Designing a minibinder against hexitol phosphatase B

A histidine sits beside two glutamines on a helix of the target, hexitol phosphatase B, offering a ring that can both pack and form hydrogen bonds. Loops rich in proline and glycine make up much of the remaining site.

Target sequence: MTAAYDGPVAIDAVIFDCDGLLVDTETAWTRAERVLYGRRGVAFTLDHKRELLGTSGPVAQAIVERHLGLEPGSGVTLQQEMHELALLEIQRTAPPMPGAPELVAELRRAGMPIGLASNSPHTLLRPSLRSAGFDTVFGAVVSAQDVVLGKPAPDVYLEACRRLGADPARSIALEDSPTGVGAARAAGMFVIGVPSLPGIELTGASLVAEALHAAEVRSALGLRLAA

Starting binder: DDEDLEDFLDRFDNLRFFFVQDLSEAAQIYYEKKGSPEELKAYLKKIMEQHYKALYELYKENKDIFDEEDYEKAMEIFLKQFEEVIEYFIER

All structures and binding outcomes here are computed, and none has been measured. Each step edits the parent, the best version of this three-helix binder so far. Residues belong to the binder unless identified as the target's.

1. His51 rests against target Val76, and Phe89 against target Pro152. Do His51Gln and Phe89Met leave the target bound more firmly? No, less firmly, by prediction. The binder finds no reliable placement, perhaps because flexible chains replace two rings.

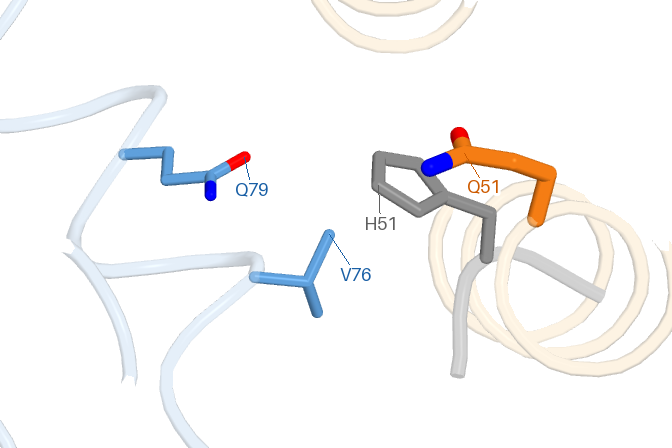
His51Gln near target Val76 and Gln79, with the old side chain gray, the new one orange and the target's residues blue. These views use one predicted model apiece and draw its polar contacts as dashes; the text follows the consensus of the predictions, so the two can differ.

2. Arg11 lies against target Gln80, while Val85 grazes target Leu149. Would Arg11Ser with Val85Trp count as affinity maturation? No, the pair erodes predicted affinity. The fit becomes uncertain, and either serine's short reach or tryptophan's bulk could be responsible.

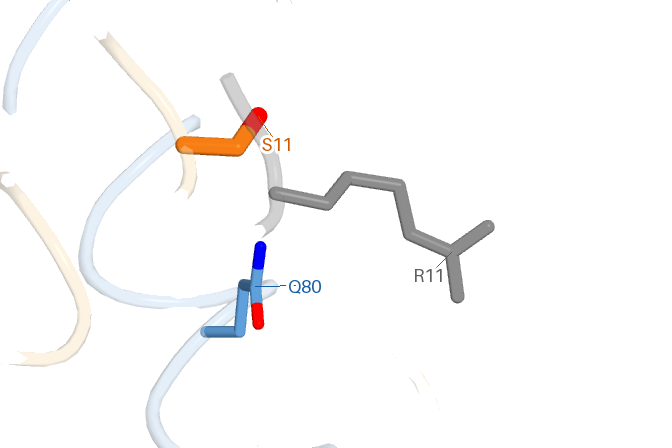
Arg11Ser beside target Gln80.

3. Phe18 nestles against target Gln79, Gln80 and His83, and Phe89 meets target Pro152. Is the effect of Phe18Trp and Phe89Leu on affinity positive, negative or null? Negative, as computed. No dependable complex emerges, and the double ring of tryptophan may fit poorly against the target helix.

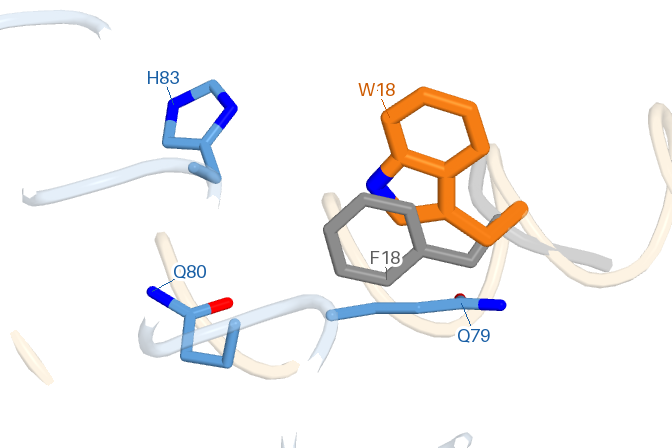
Phe18Trp with target Gln79, Gln80 and His83.

4. Ala27 makes no lasting target contact, while Ile47 leans on target Pro58. Do Ala27Gly and Ile47Lys help or harm binding? They are predicted to harm it. The new contacts are unresolved, but glycine may loosen the first helix, and a charge may be unwelcome beside the nonpolar proline.

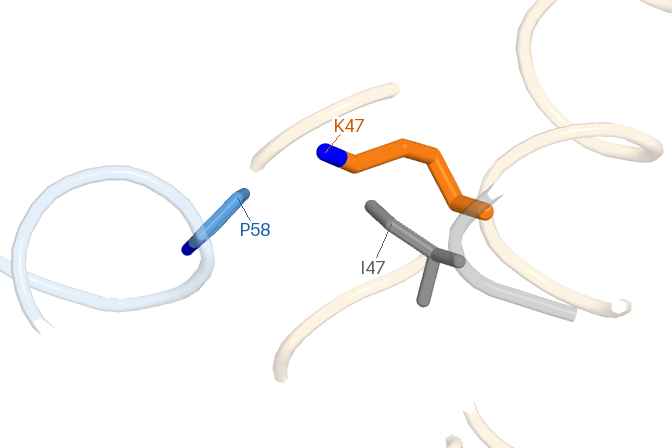
Ile47Lys beside target Pro58.

5. Gln21 has no consistent partner, and Ser24 only brushes target Gly150, Lys151 and Pro152. Is the variant with Gln21Met and Ser24Gln a stronger binder? Yes, it is modelled as stronger and becomes the parent. Met21 settles against target Asn119, while Gln24 lies along target Leu149 and Gly150 and hydrogen-bonds to the glycine's backbone. Both longer side chains probably bridge gaps, outweighing some lost packing at target Gln80 and Ser120, though their contributions cannot be separated.

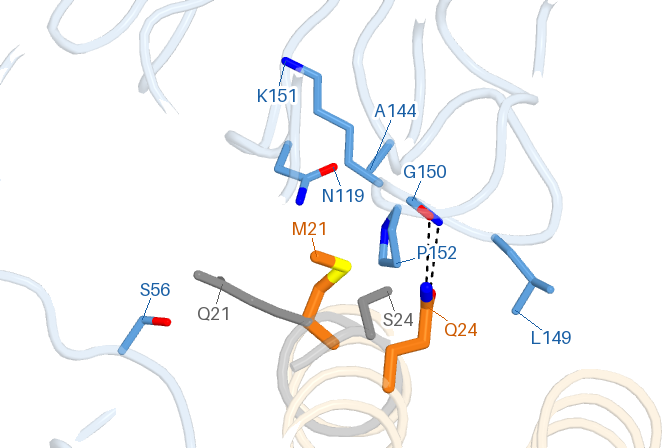
Ser24Gln and Gln21Met with target Asn119, Leu149 and Gly150.

6. Phe17 touches target Pro121, Ala144 and Gln145, and Gln24 bonds to target Gly150. Do Phe17Leu and Gln24Arg give a firmer hold? No, the predicted hold is far looser. No trustworthy arrangement appears. Leucine may cover too little surface, and arginine may not reproduce the amide's bond.

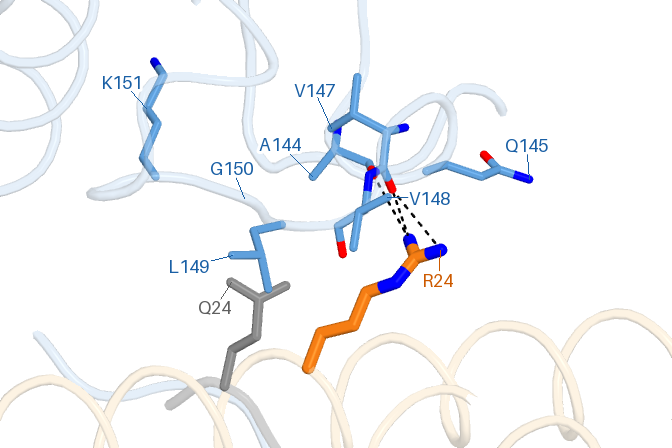
Gln24Arg near target Leu149, Gly150 and Lys151.

7. Asn14 hydrogen-bonds to target Gln80 and touches target His83, Gln28 meets target Pro152, and Ile29 skims target Val59. Would Asn14Ala, Gln28Lys and Ile29Leu mature affinity? No, computed affinity falls sharply. The binder's position is left in doubt. Alanine may be too small to reach the target helix, but any of the edits could contribute.

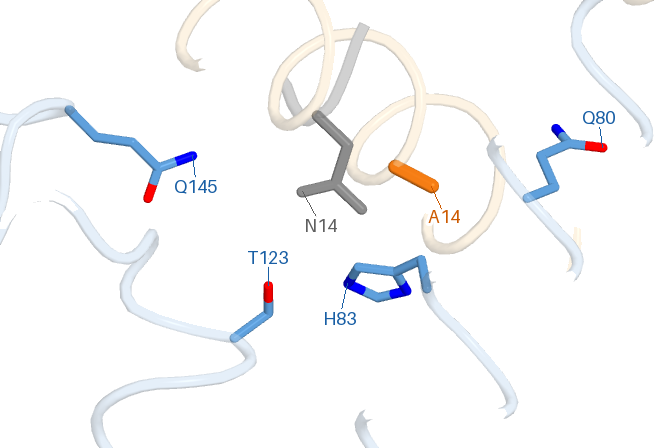
Asn14Ala near target Gln80 and His83.

8. Asp13 and Ile29 lightly touch target Gln145 and Val59 respectively, while Tyr88 covers target Leu149 and Ala153. Is the effect of Asp13Arg, Ile29Phe and Tyr88Phe positive, negative or null? The predicted effect is negative. Without a credible complex, the charge reversal, added bulk and lost hydroxyl all remain possible causes.

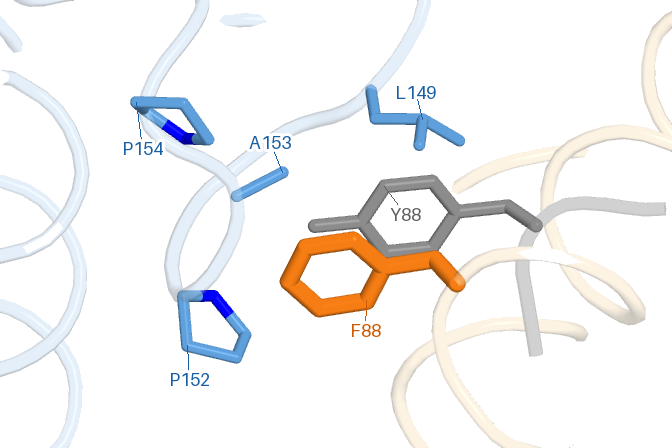
Tyr88Phe with target Leu149 and Ala153.

9. Arg11 contacts target Gln80, Phe18 target Gln79 and His83, and Gln28 target Pro152. Plainly, do Arg11Leu, Phe18Thr and Gln28His help or harm? They greatly harm modelled binding. No clear binding position remains, possibly because small, branched threonine cannot replace an aromatic face.

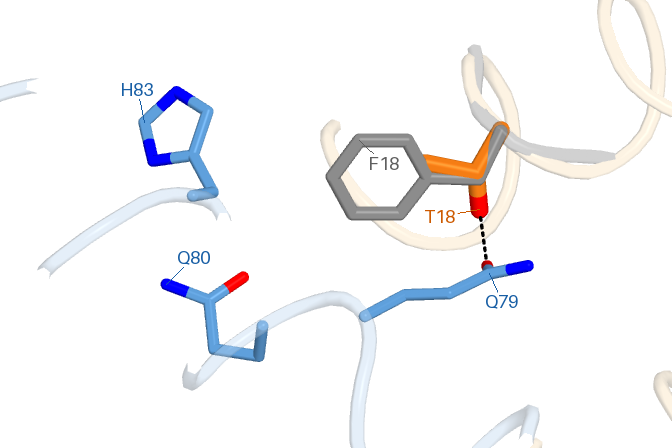
Phe18Thr with target Gln79, Gln80 and His83.

10. Phe8 has no regular contact with the target, and Arg11 rests on target Gln80. Do Phe8Leu and Arg11Lys make a stronger binder? No, it is predicted to be far weaker. Its placement is unreliable, and the parent's contacts do not explain so large a loss from such conservative edits.

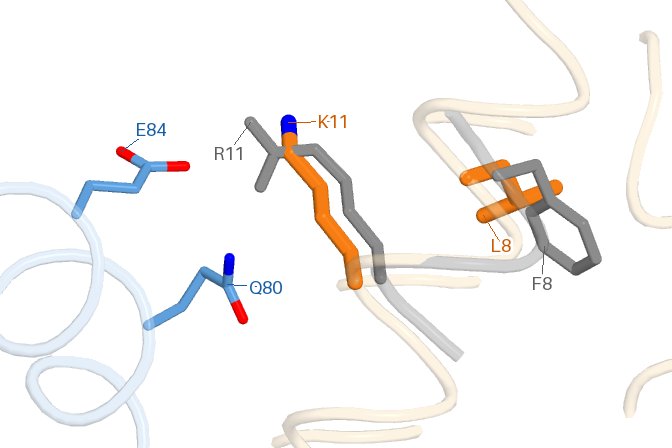
Arg11Lys and Phe8Leu with target Gln80 and Glu84.

11. Val20 grazes target Val148, and Tyr88 lies over target Leu149 and Ala153. Is the target held more firmly after Val20Tyr and Tyr88Gln? No, much less firmly in the prediction. The interface is ill defined. Tyrosine may crowd the target loop, or polar glutamine may be a poor partner for leucine.

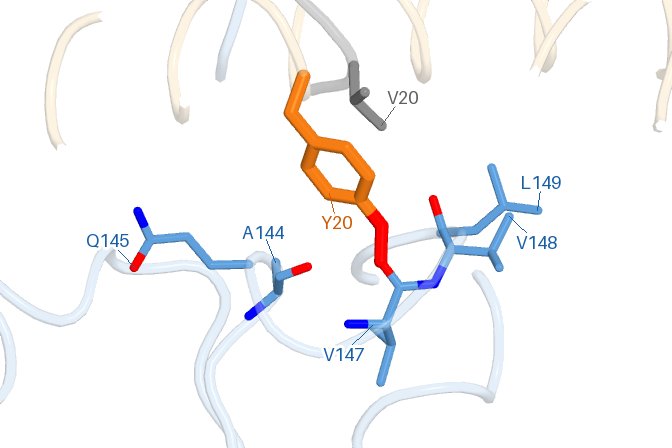
Val20Tyr near target Ala144, Val147 and Val148.

12. Asp22 touches target Pro58 and hydrogen-bonds to target Gln79, while Gln28 sits against target Pro152. Are Asp22Tyr and Gln28Asp affinity-maturing? No, they erode expected affinity. Tyr22 meets target Gly57, Pro58 and Gln61, bonding to the last, but Asp28 scarcely reaches target Pro152. The bond to target Gln79 goes, along with Asn14's bond to target Gln80 and Ile47's contact with target Pro58. Despite fresh packing elsewhere, the exchange seems unfavorable.

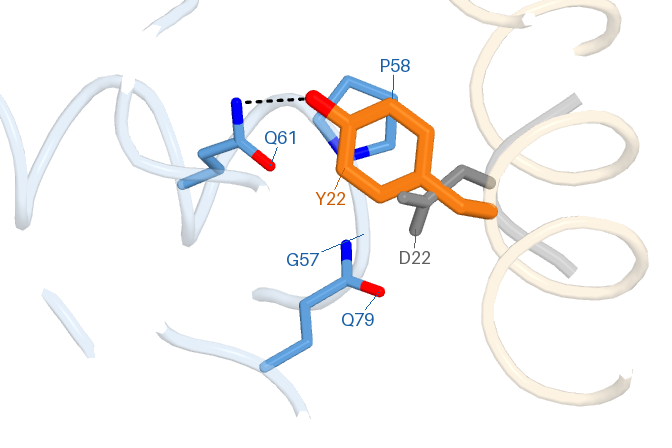
Asp22Tyr with target Gly57, Pro58, Gln61 and Gln79.

13. Arg11 meets target Gln80, Tyr30 has no steady target partner, and Tyr88 touches target Leu149 and Ala153. Do Arg11Lys, Tyr30His and Tyr88Ile have a positive, negative or null effect? Strongly negative, as modelled. No convincing complex forms. Tyr30 might support the binder's own fold, but the contacts leave the cause open.

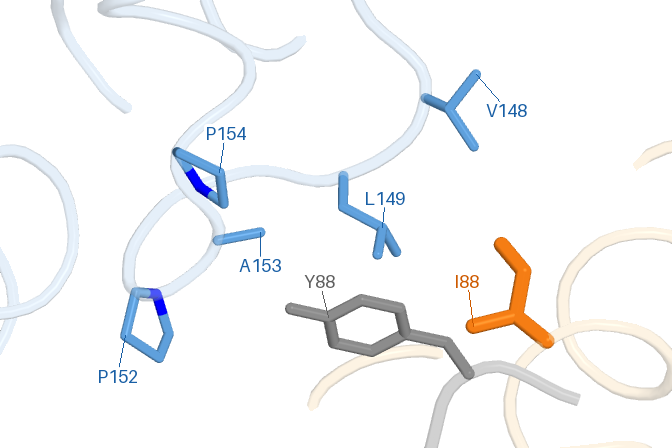
Tyr88Ile near target Leu149 and Ala153.

14. Gln50 lies against target Gly73 and Val76, and Tyr88 against target Leu149 and Ala153. Do Gln50Asp and Tyr88Asn help or harm? They severely harm predicted binding. The new contacts cannot be trusted, but both replacements are short and polar, which likely suits these nonpolar patches badly.

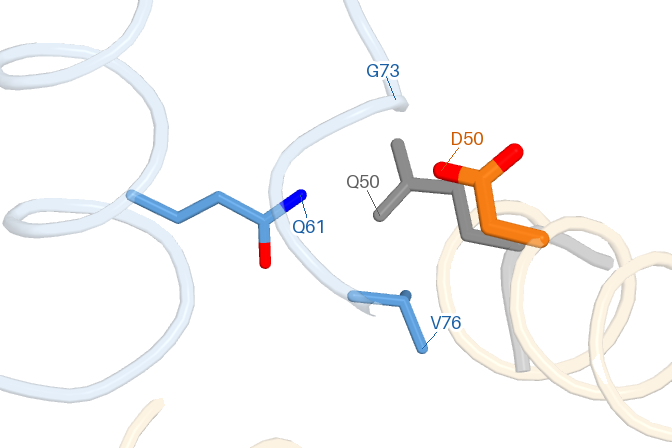
Gln50Asp with target Gln61, Gly73 and Val76.

15. Arg11 touches target Gln80, and Phe18 target Gln79 and His83. Is the variant with Arg11Glu and Phe18Tyr stronger? No, it is predicted to bind about as well, so the parent stays. Both residues keep their partners, and Tyr18 adds a hydrogen bond to target His83. That bond may be worth little, or the charge reversal may offset it.

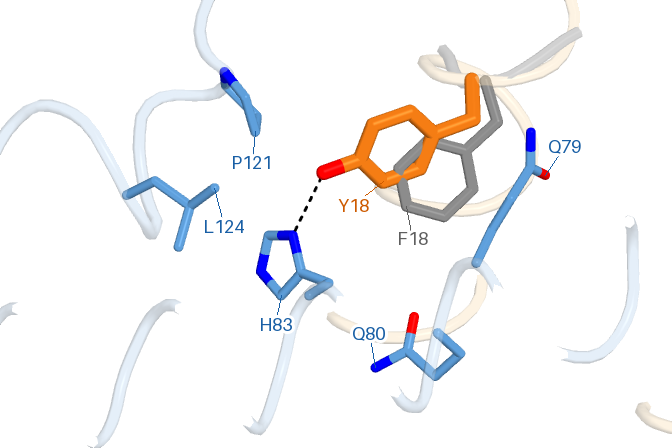
Phe18Tyr with target Gln79, Gln80 and His83.

16. Arg11 leans on target Gln80, while Val20 only skims target Val148. Do Arg11Lys and Val20Lys leave the target bound more firmly? Yes, more firmly as computed, and both carry forward. Lys20 hydrogen-bonds to the backbone of target Ala144 and Val147. Lys11 has no steady contact, while Phe18 regains target Gln80. A long amine-tipped chain reaching backbone carbonyls plausibly explains the gain, although Val20Lys is not tested alone.

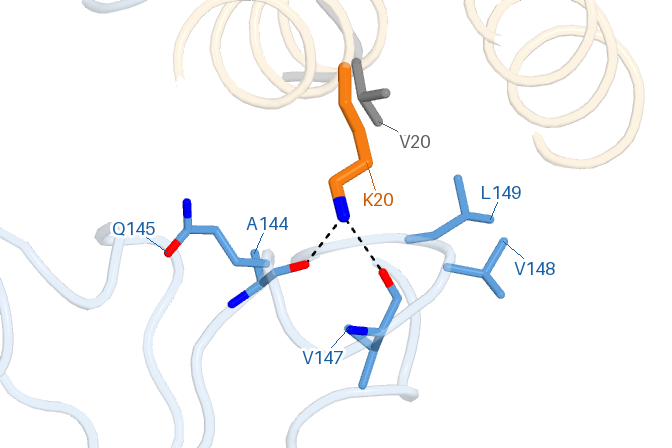
Val20Lys near target Ala144, Val147 and Val148.

17. Phe18 contacts target Gln79, Gln80 and His83, Lys20 bonds to target Ala144 and Val147, and the binder's Glu84 touches target Val148. Would Phe18His, Lys20Met and Glu84Arg mature affinity? No, predicted affinity erodes steeply. The binder has no settled position. Methionine cannot donate lysine's hydrogen bonds, which may be part of the cause.

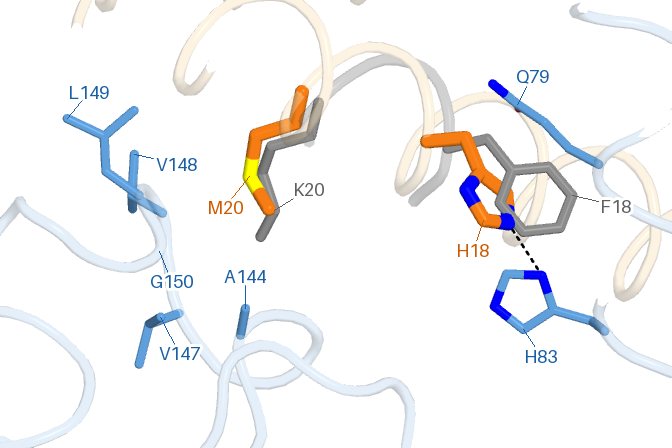
Lys20Met and Phe18His with target His83, Ala144 and Val147.

18. Asn14 bonds to target Gln80, Phe18 meets target Gln79, Gln80 and His83, and Tyr88 covers target Leu149 and Ala153. Is the effect of Asn14Ile, Phe18Tyr and Tyr88Ile positive, negative or null? Positive, by prediction, and all three are kept. Ile14 presses against target Gln80 and His83, Tyr18 hydrogen-bonds to that histidine, and Ile88 retains target Leu149, though Ile47 leaves target Pro58. Packing and bonding around the histidine may work together, but no single edit can take the credit.

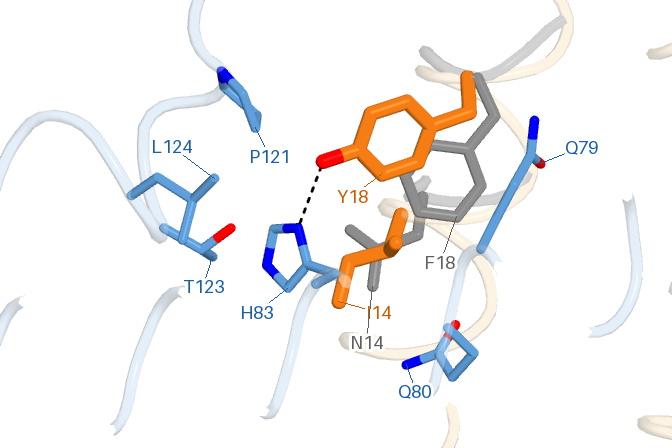
Phe18Tyr and Asn14Ile with target Gln79, Gln80 and His83.

The best design comes from step 18 and is predicted to bind far better than the start. It carries Arg11Lys, Asn14Ile, Phe18Tyr, Val20Lys, Gln21Met, Ser24Gln and Tyr88Ile.

Final binder: DDEDLEDFLDKFDILRFYFKMDLQEAAQIYYEKKGSPEELKAYLKKIMEQHYKALYELYKENKDIFDEEDYEKAMEIFLKQFEEVIEIFIER

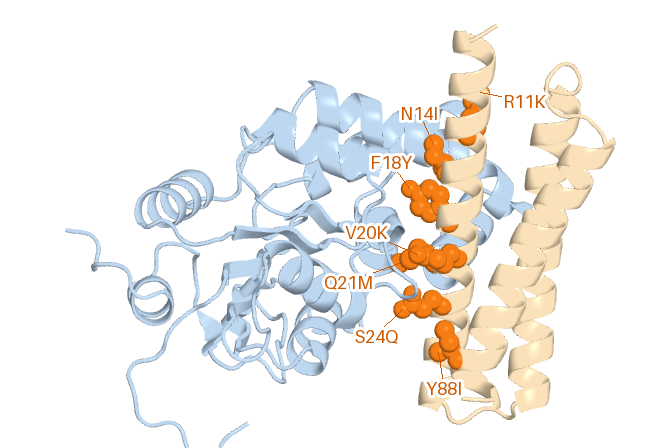
The final complex, with the target pale blue, the binder pale orange and side chains that differ from the start as orange spheres.

What does this target want from a binder? The predictions favor an interface carried mainly by the first helix. Nonpolar and aromatic side chains supply the packing: Ile14 and Tyr18 at target His83, Phe17 at target Pro121, Ala144 and Gln145, and Met21 at target Asn119. Long polar side chains reach exposed backbone: Lys20 at target Ala144 and Val147, Gln24 at target Gly150, and Glu25 at target Gly57. Asp22 and His51 bond to target Gln79, Gln50 bonds to target Gln61, and nonpolar Ile88 rests on target Leu149.

The predictions disfavor designs that shrink positions 14, 17 or 18, put bulky rings at 20 or 22, or place a polar amide at 88. Because every step combines edits, these preferences remain inferences about each position.